Substitutions in a minibinder against a starvation-inducible DNA-binding protein

The target is a starvation-inducible DNA-binding protein from Bacteroidota.

Target sequence: MKTNIGINEAGRKAVSDELAKLLADEFILYTKTRNAHWNIEGADFHTVHVFFESQYQQLEEVVDGVAERMRKIGHYAPATLTQFLQLTHLTEKLENGNNSQGYIKELLADHESIIMFLRGNITPFAEKYQDMGSSDYLTQLLETHEEMAWMLRAHLTK

Starting minibinder sequence: SKKNYSDEELIALLKKGFKAYKSPDREFVREIAEEMKKFAAETANPVHADIVNIPIRDLEEKLAR

Computed backbone of the complex, before any changes:
Amino acid sequence: MKTNIGINEAGRKAVSDELAKLLADEFILYTKTRNAHWNIEGADFHTVHVFFESQYQQLEEVVDGVAERMRKIGHYAPATLTQFLQLTHLTEKLENGNNSQGYIKELLADHESIIMFLRGNITPFAEKYQDMGSSDYLTQLLETHEEMAWMLRAHLTK
Amino acid sequence: SKKNYSDEELIALLKKGFKAYKSPDREFVREIAEEMKKFAAETANPVHADIVNIPIRDLEEKLAR
Repeated sequence: MKTNIGINEAGRKAVSDELAKLLADEFILYTKTRNAHWNIEGADFHTVHVFFESQYQQLEEVVDGVAERMRKIGHYAPATLTQFLQLTHLTEKLENGNNSQGYIKELLADHESIIMFLRGNITPFAEKYQDMGSSDYLTQLLETHEEMAWMLRAHLTK
Repeated sequence: SKKNYSDEELIALLKKGFKAYKSPDREFVREIAEEMKKFAAETANPVHADIVNIPIRDLEEKLAR
């Protein structure tokens, strides 16, 4: 299928390559957030169990949206676990404890990593690759991750 | 004497808190900060109270500027 949307092939490929890395990070973060939801223990169990569920539900939508963005610019999305592990910049650390503070700190660091990745690509997507649509999309994701990170910080111990 | 707020109500309040945190509208920020303080004072759940105290601090600091 030939995509003719006012962005040359090299630009669409460059944007697609960065979106593939983002998709992998989002999927790993989604999986880690589900891990936190499944395995949380402690006095705050009920509250953080519900909270982690709300966050992986948001991440599920984010994962789908990134993959759909790749399709909109004429590229297939990676969709195997092997591909995600090869592309991700996140680590799959398994904390020894199952308490909220350990999970929250790890997830927060991952959100901050993705925020930095998004911030680093917003301008190049618009200016270097002339893909204002994808740049605007990353800006919306940045706001989403900033919200999620802020809410994670609210759950850190005092 | 206290109220049993749900975990979903806490999450909804935190989302309002973030919206206020990003807003240039100082009256809106003040309104949400007061809503969060009321929640903290009324909740029967000490975990909920602990969680909202950080956003309350963030909004109060914003208002102090």

All structures and outcomes described here are computed predictions of the complex and its interface, not measurements.

The first mutant combines D7S in the binder's first helix with V47H and P55L in its third, and predicted binding is greatly reduced. In the starting design, D7 hydrogen bonds to the target's T47 and rests against both T47 and V50. The binder's V47 touches the target's D44 and T47, and its P55 lies against the target's W150 and A154. The mutant cannot be placed on the target reliably, so its new contacts are unknown and no single substitution can be blamed. The starting design remains the running best.

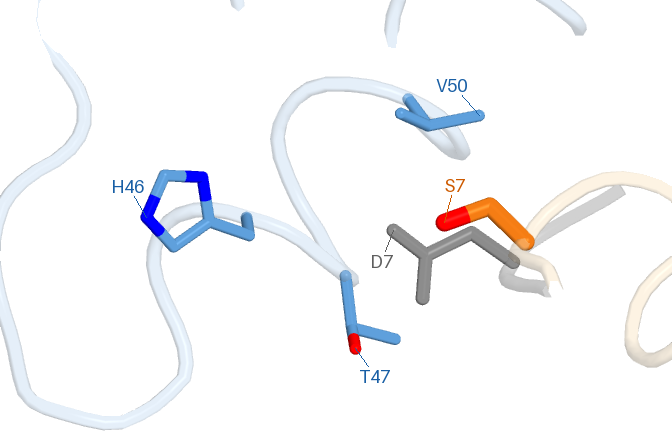
D7S near the target's H46, T47 and V50, with the mutant laid onto the earlier design's pose, the old side chain in gray, the new one in orange and target residues in blue. In every panel, a dashed line is a polar contact in that particular model; a bond that most other predictions lack is treated as absent in the text.

V29T, in the binder's second helix, leaves predicted binding essentially unchanged. Threonine has nearly the shape of valine, with a hydroxyl in place of a methyl group. Neither residue makes lasting contact with the target, which probably explains why the added polarity matters so little. The substitution is not kept.

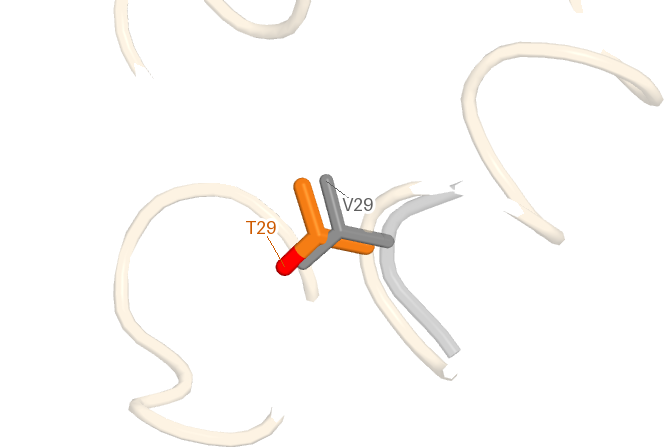
V29T, with no target residue close enough to be drawn.

With I54V, in the third helix, predicted binding is improved. Isoleucine sits against the target's A154, and valine, shorter by one carbon, does the same. Elsewhere, the hydrogen bonds from the binder's H48 to the target's T47 and from the binder's D58 to the target's W150 disappear. These contacts do not explain the gain, although it suggests that the full bulk of isoleucine is unnecessary here. This mutant becomes the running best.

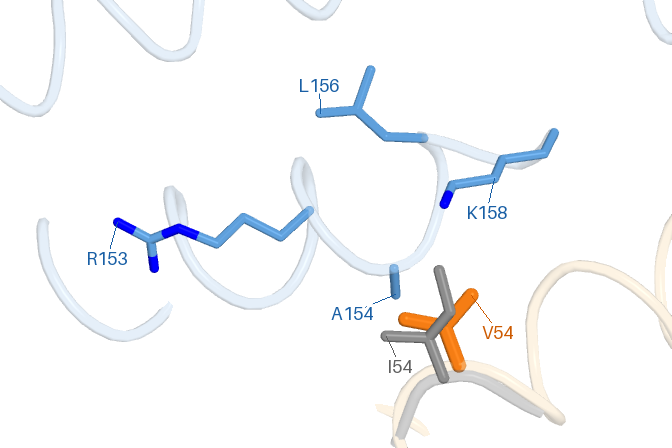
I54V beside the target's R153, A154, L156 and K158.

Adding E34A, V54N and R57E together is predicted to boost binding. Position 34 in the second helix and position 57 in the third have no persistent contact with the target before or after the change. N54 still touches the target's A154, and now also hydrogen bonds to the backbone of A154 and L156, where a target helix gives way to a loop. The bond from the binder's D58 to the target's W150 returns as well.

Helix ends often expose backbone groups that lack hydrogen bond partners, and an asparagine amide can satisfy them in a way valine cannot. That makes V54N a plausible contributor, but its effect is not separated from those of the other two. All three substitutions are carried into the running best.

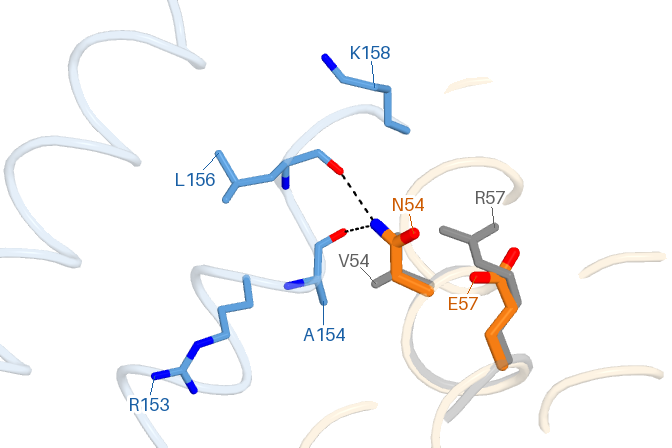
V54N and R57E with the target's R153, A154, L156 and K158.

E8D, in the first helix, is predicted to be harmless, with no clear benefit either. Glutamate leans on the target's V50, whereas aspartate, with the same charge on a shorter side chain, only grazes it. Since weakening this contact has so little effect, it is probably a minor part of the interface. The running best keeps E8.

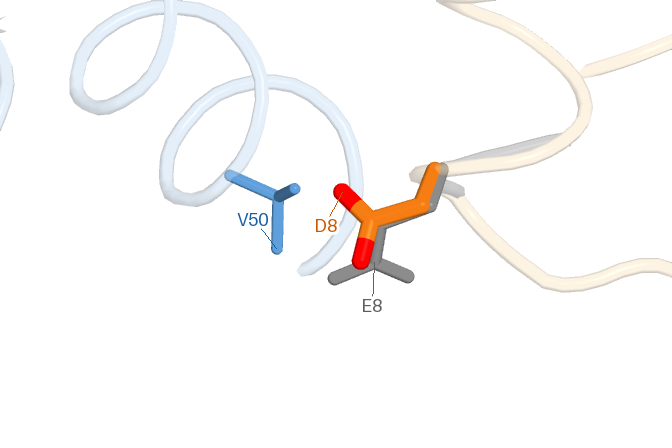
E8D next to the target's V50.

Predicted affinity is much lower for the mutant carrying L10R, I11L and D58N. In the running best, L10 only brushes the target's T47, I11 fits against V50 and F51, and D58 hydrogen bonds to W150. The prediction finds no dependable arrangement for the mutant complex. A new charge at position 10, altered branching at 11 and the loss of a charge at 58 could each contribute, and this mutant cannot distinguish among them. None is retained.

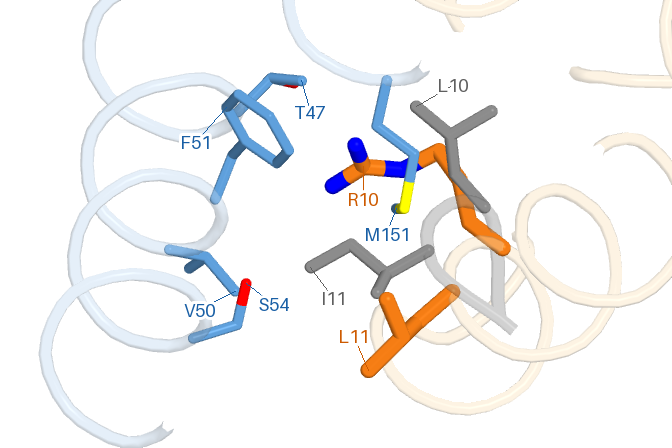
I11L and L10R near the target's T47, V50, F51, S54 and M151, with the mutant laid onto the earlier design's pose.

The binder's D50S makes no appreciable difference to predicted binding. Although this position shares the third helix with several interface residues, neither aspartate nor serine engages the target consistently. The negative charge here seems to matter little to the interface, and the running best stays as it is.

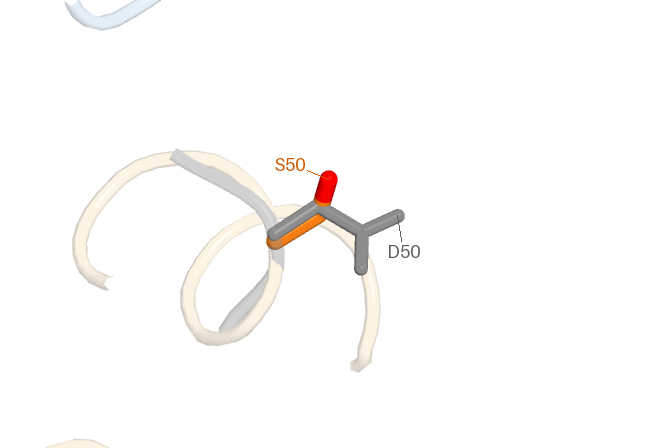
D50S, which has no target residue near enough to be shown.

Together, D7S, Y21W and P55Y are predicted to be very harmful. The substitution at position 7 removes the carboxylate that bonds to the target's T47. The other two enlarge binder residues that both lie against the target's W150, so crowding around that ring is one possibility. The mutant's placement is too uncertain to check this. D7S has now appeared in two poorly performing mutants, but each also puts a larger residue at position 55, so the effect of serine itself remains unknown. The mutant is set aside.

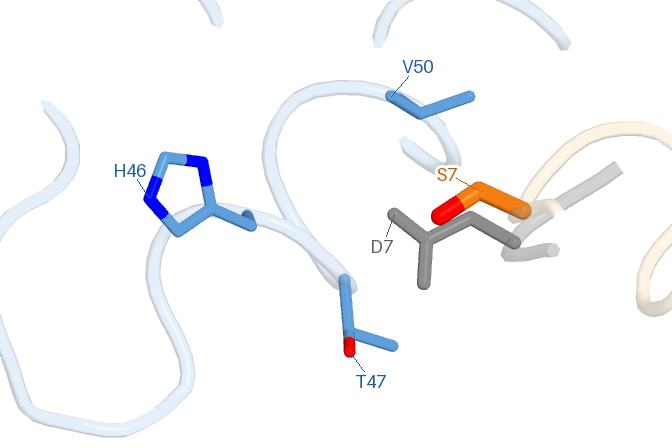
D7S with the target's H46, T47 and V50.

D7Q alone is predicted to diminish binding sharply. Glutamine still touches the target's T47 and V50 and also reaches H46, but it hydrogen bonds to H46 in place of T47. Nearby, the binder's I11 loses contact with V50. The longer, neutral side chain appears to be a poor replacement for a short carboxylate paired with the threonine, and it may disturb how the first helix sits. A new hydrogen bond does not necessarily make up for the one it replaces. D7 stays.

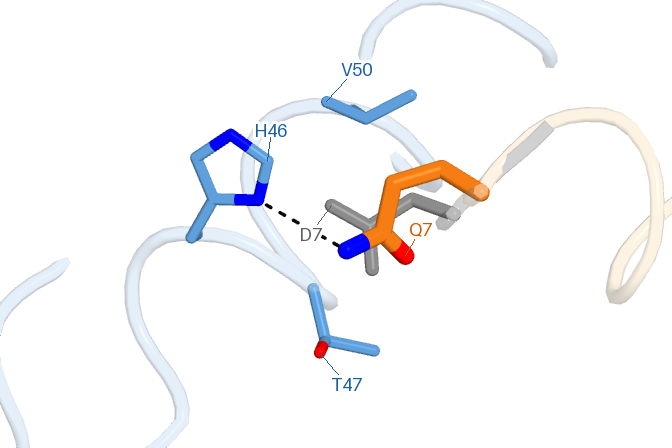
D7Q among the target's H46, T47 and V50.

With P55K, predicted binding is severely reduced. Proline is compact and nonpolar, and it nestles against the target's W150 and A154. With lysine, the binder has no trustworthy modelled position on the target. A likely reading is that this spot cannot accommodate a long, charged side chain. A shortage of room would also fit the earlier mutants with leucine or tyrosine here, though both carried other substitutions. Lysine is not adopted.

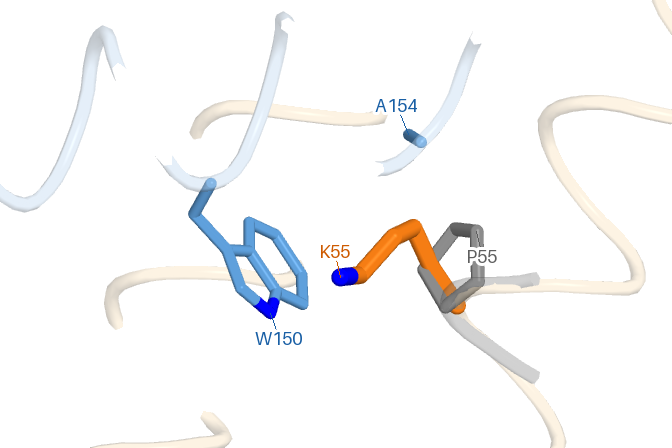
P55K beside the target's W150 and A154.

Predicted affinity is far lower with I11S. Isoleucine covers the target's V50 and F51, while serine loses both and makes only a glancing contact with M151. The hydrogen bond from the binder's D58 to the target's W150 is also lost, on a different helix of the binder. A small polar residue probably leaves this hydrophobic patch poorly filled and loosens the fit more widely. The running best retains I11.

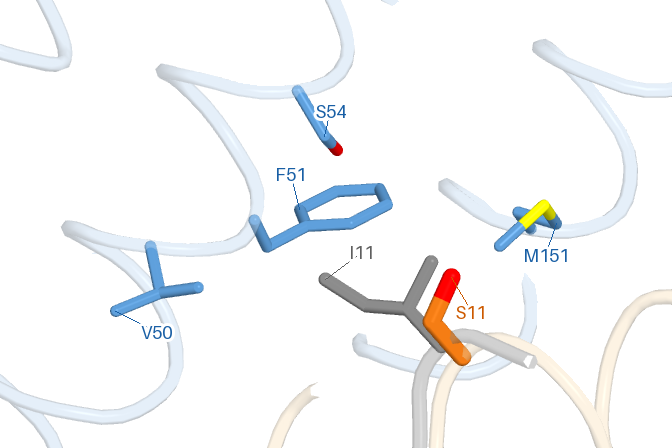
I11S with the target's V50, F51, S54 and M151.

The combination of L14Y, K15Y and F18L, all in the first helix, is predicted to weaken binding greatly. L14 and K15 both rest against the target's M151, and F18 spreads across E143, E146, E147 and W150. No reliable complex emerges for the mutant. Two tyrosines may crowd the methionine, and leucine may cover less surface than the phenylalanine ring, but these ideas are not tested separately. All three original residues stay.

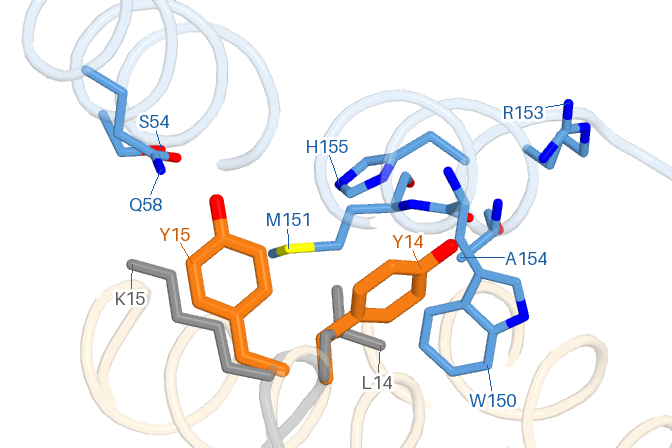
K15Y and L14Y near the target's W150, M151, A154 and H155, with the mutant laid onto the earlier design's pose.

D7L is predicted to be strongly harmful. Leucine touches the target's H46, T47 and V50, but its side chain cannot form the hydrogen bond to T47. The binder's I11 also loses its contacts with V50 and F51, and the binder's V47 loses the target's D44. Glutamine and leucine differ in polarity, yet both give up the T47 bond and both cost I11 some of its packing. This suggests that D7 helps hold this end of the binder in place, and it remains in the running best.

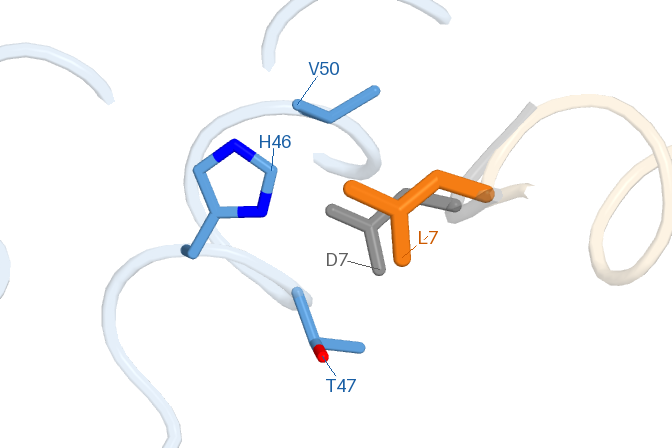
D7L against the target's H46, T47 and V50.

For F18S, predicted binding is again much reduced. The phenylalanine ring lies against the target's W150 and the glutamates E143, E146 and E147, whose side chains offer nonpolar carbons as well as charged tips. With serine, the binder is modelled in a different pose, where S18 hydrogen bonds to the backbone of the target's L90. That bond belongs to the altered arrangement and is no addition to the original interface. The ring appears to be an anchor for the original pose, so F18 is kept.

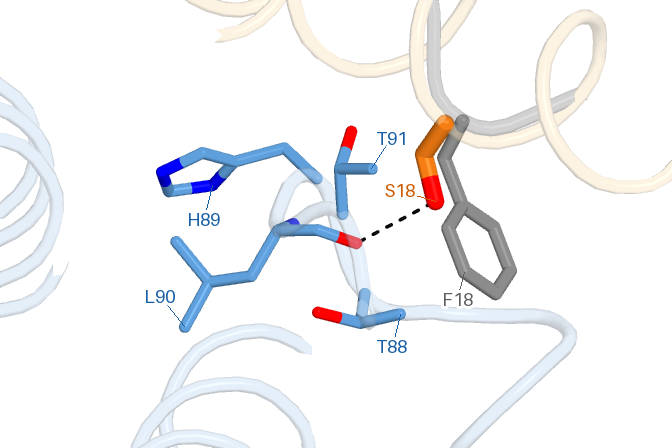
F18S near the target's T88, H89, L90 and T91, with the old binder laid onto the new pose.

L14I, I51V and D58G in combination give a much lower predicted affinity. Beforehand, L14 meets the target's M151, I51 lies against A154 and H155, and D58 bonds to W150. The prediction does not settle on a convincing pose for the mutant. The first two substitutions look conservative, but they change the shape or size of interface side chains, while glycine removes the D58 side chain and tends to destabilize helices. Their separate effects are unknown, and none is carried forward.

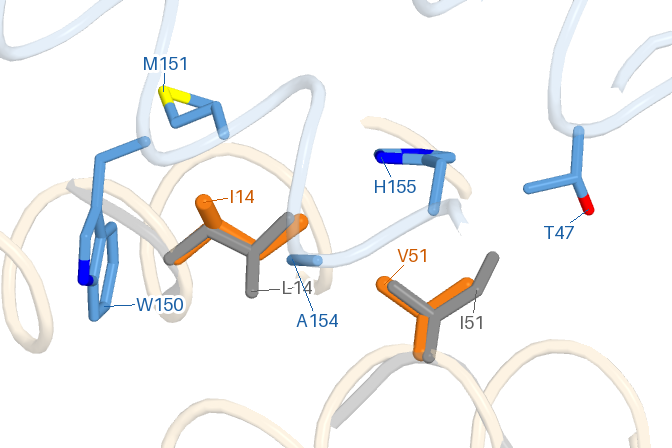
I51V and L14I near the target's T47, W150, M151, A154 and H155, with the mutant laid onto the earlier design's pose.

P55A is predicted to be helpful. Alanine keeps the contact with the target's W150 and gives up the one with A154, while the binder's E57 now reaches the target's K158. Alanine is small, like proline, but it has the backbone NH that proline lacks and suits a helix well. It may let the third helix settle more favorably without the crowding suspected for lysine, leucine and tyrosine. This mutant becomes the running best.

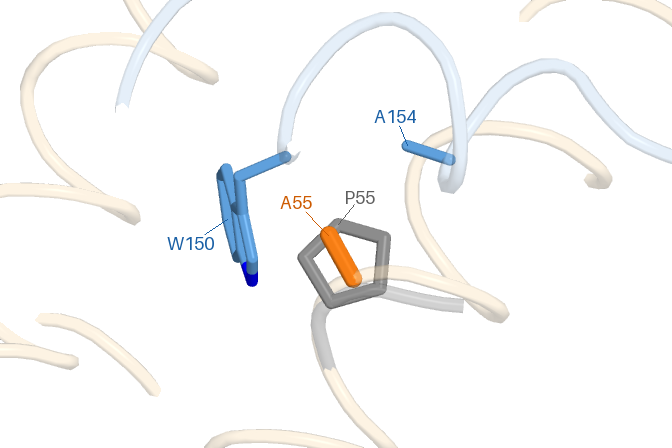
P55A next to the target's W150 and A154.

That mutant is the best design overall, with much higher predicted affinity than the start and a confidently modelled interface. It differs from the starting design by E34A, I54N, P55A and R57E. In its modelled complex, the binder's E57 forms a salt bridge with the target's K158, N54 also touches K158, and H48 once more hydrogen bonds to the target's T47.

Final minibinder sequence: SKKNYSDEELIALLKKGFKAYKSPDREFVREIAAEMKKFAAETANPVHADIVNNAIEDLEEKLAR

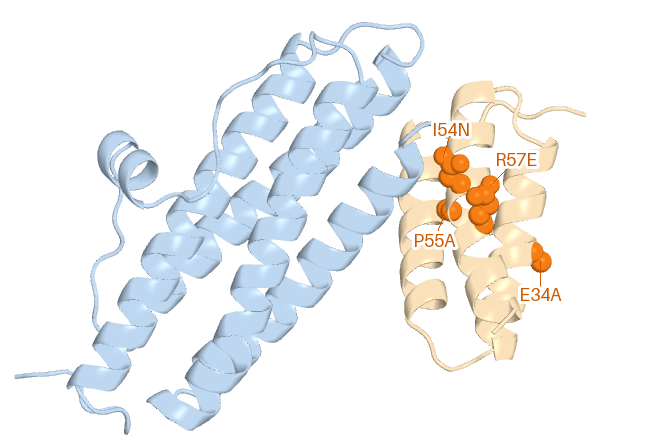
The whole final complex, with the target in pale blue, the binder in pale orange and the side chains that differ from the start as orange spheres.

Against this target, the predictions favor a binder that covers the surface around T47, V50 and F51 together with the helix bearing W150, M151 and A154. On the binder's first helix, the clearest preferences are for aspartate at position 7 to bond with the target's T47, a hydrophobic isoleucine at 11 to cover V50 and F51, and a broad phenylalanine ring at 18 beside W150. On the third helix, they favor a small, helix-friendly alanine at 55. The best design also has asparagine at 54 for the exposed target backbone and glutamate at 57 for K158, though these two were introduced together with E34A.

The binder's L14, K15, Y21, V47, I51 and D58 contribute contacts too, but were changed only in groups, while K22, which pairs with the target's E146, and H48 were never varied. The modest changes at binder positions 8, 29 and 50 have little predicted effect. The predictions argue against glutamine or leucine at 7, serine at 11 or 18, and lysine, or probably any bulky side chain, at 55.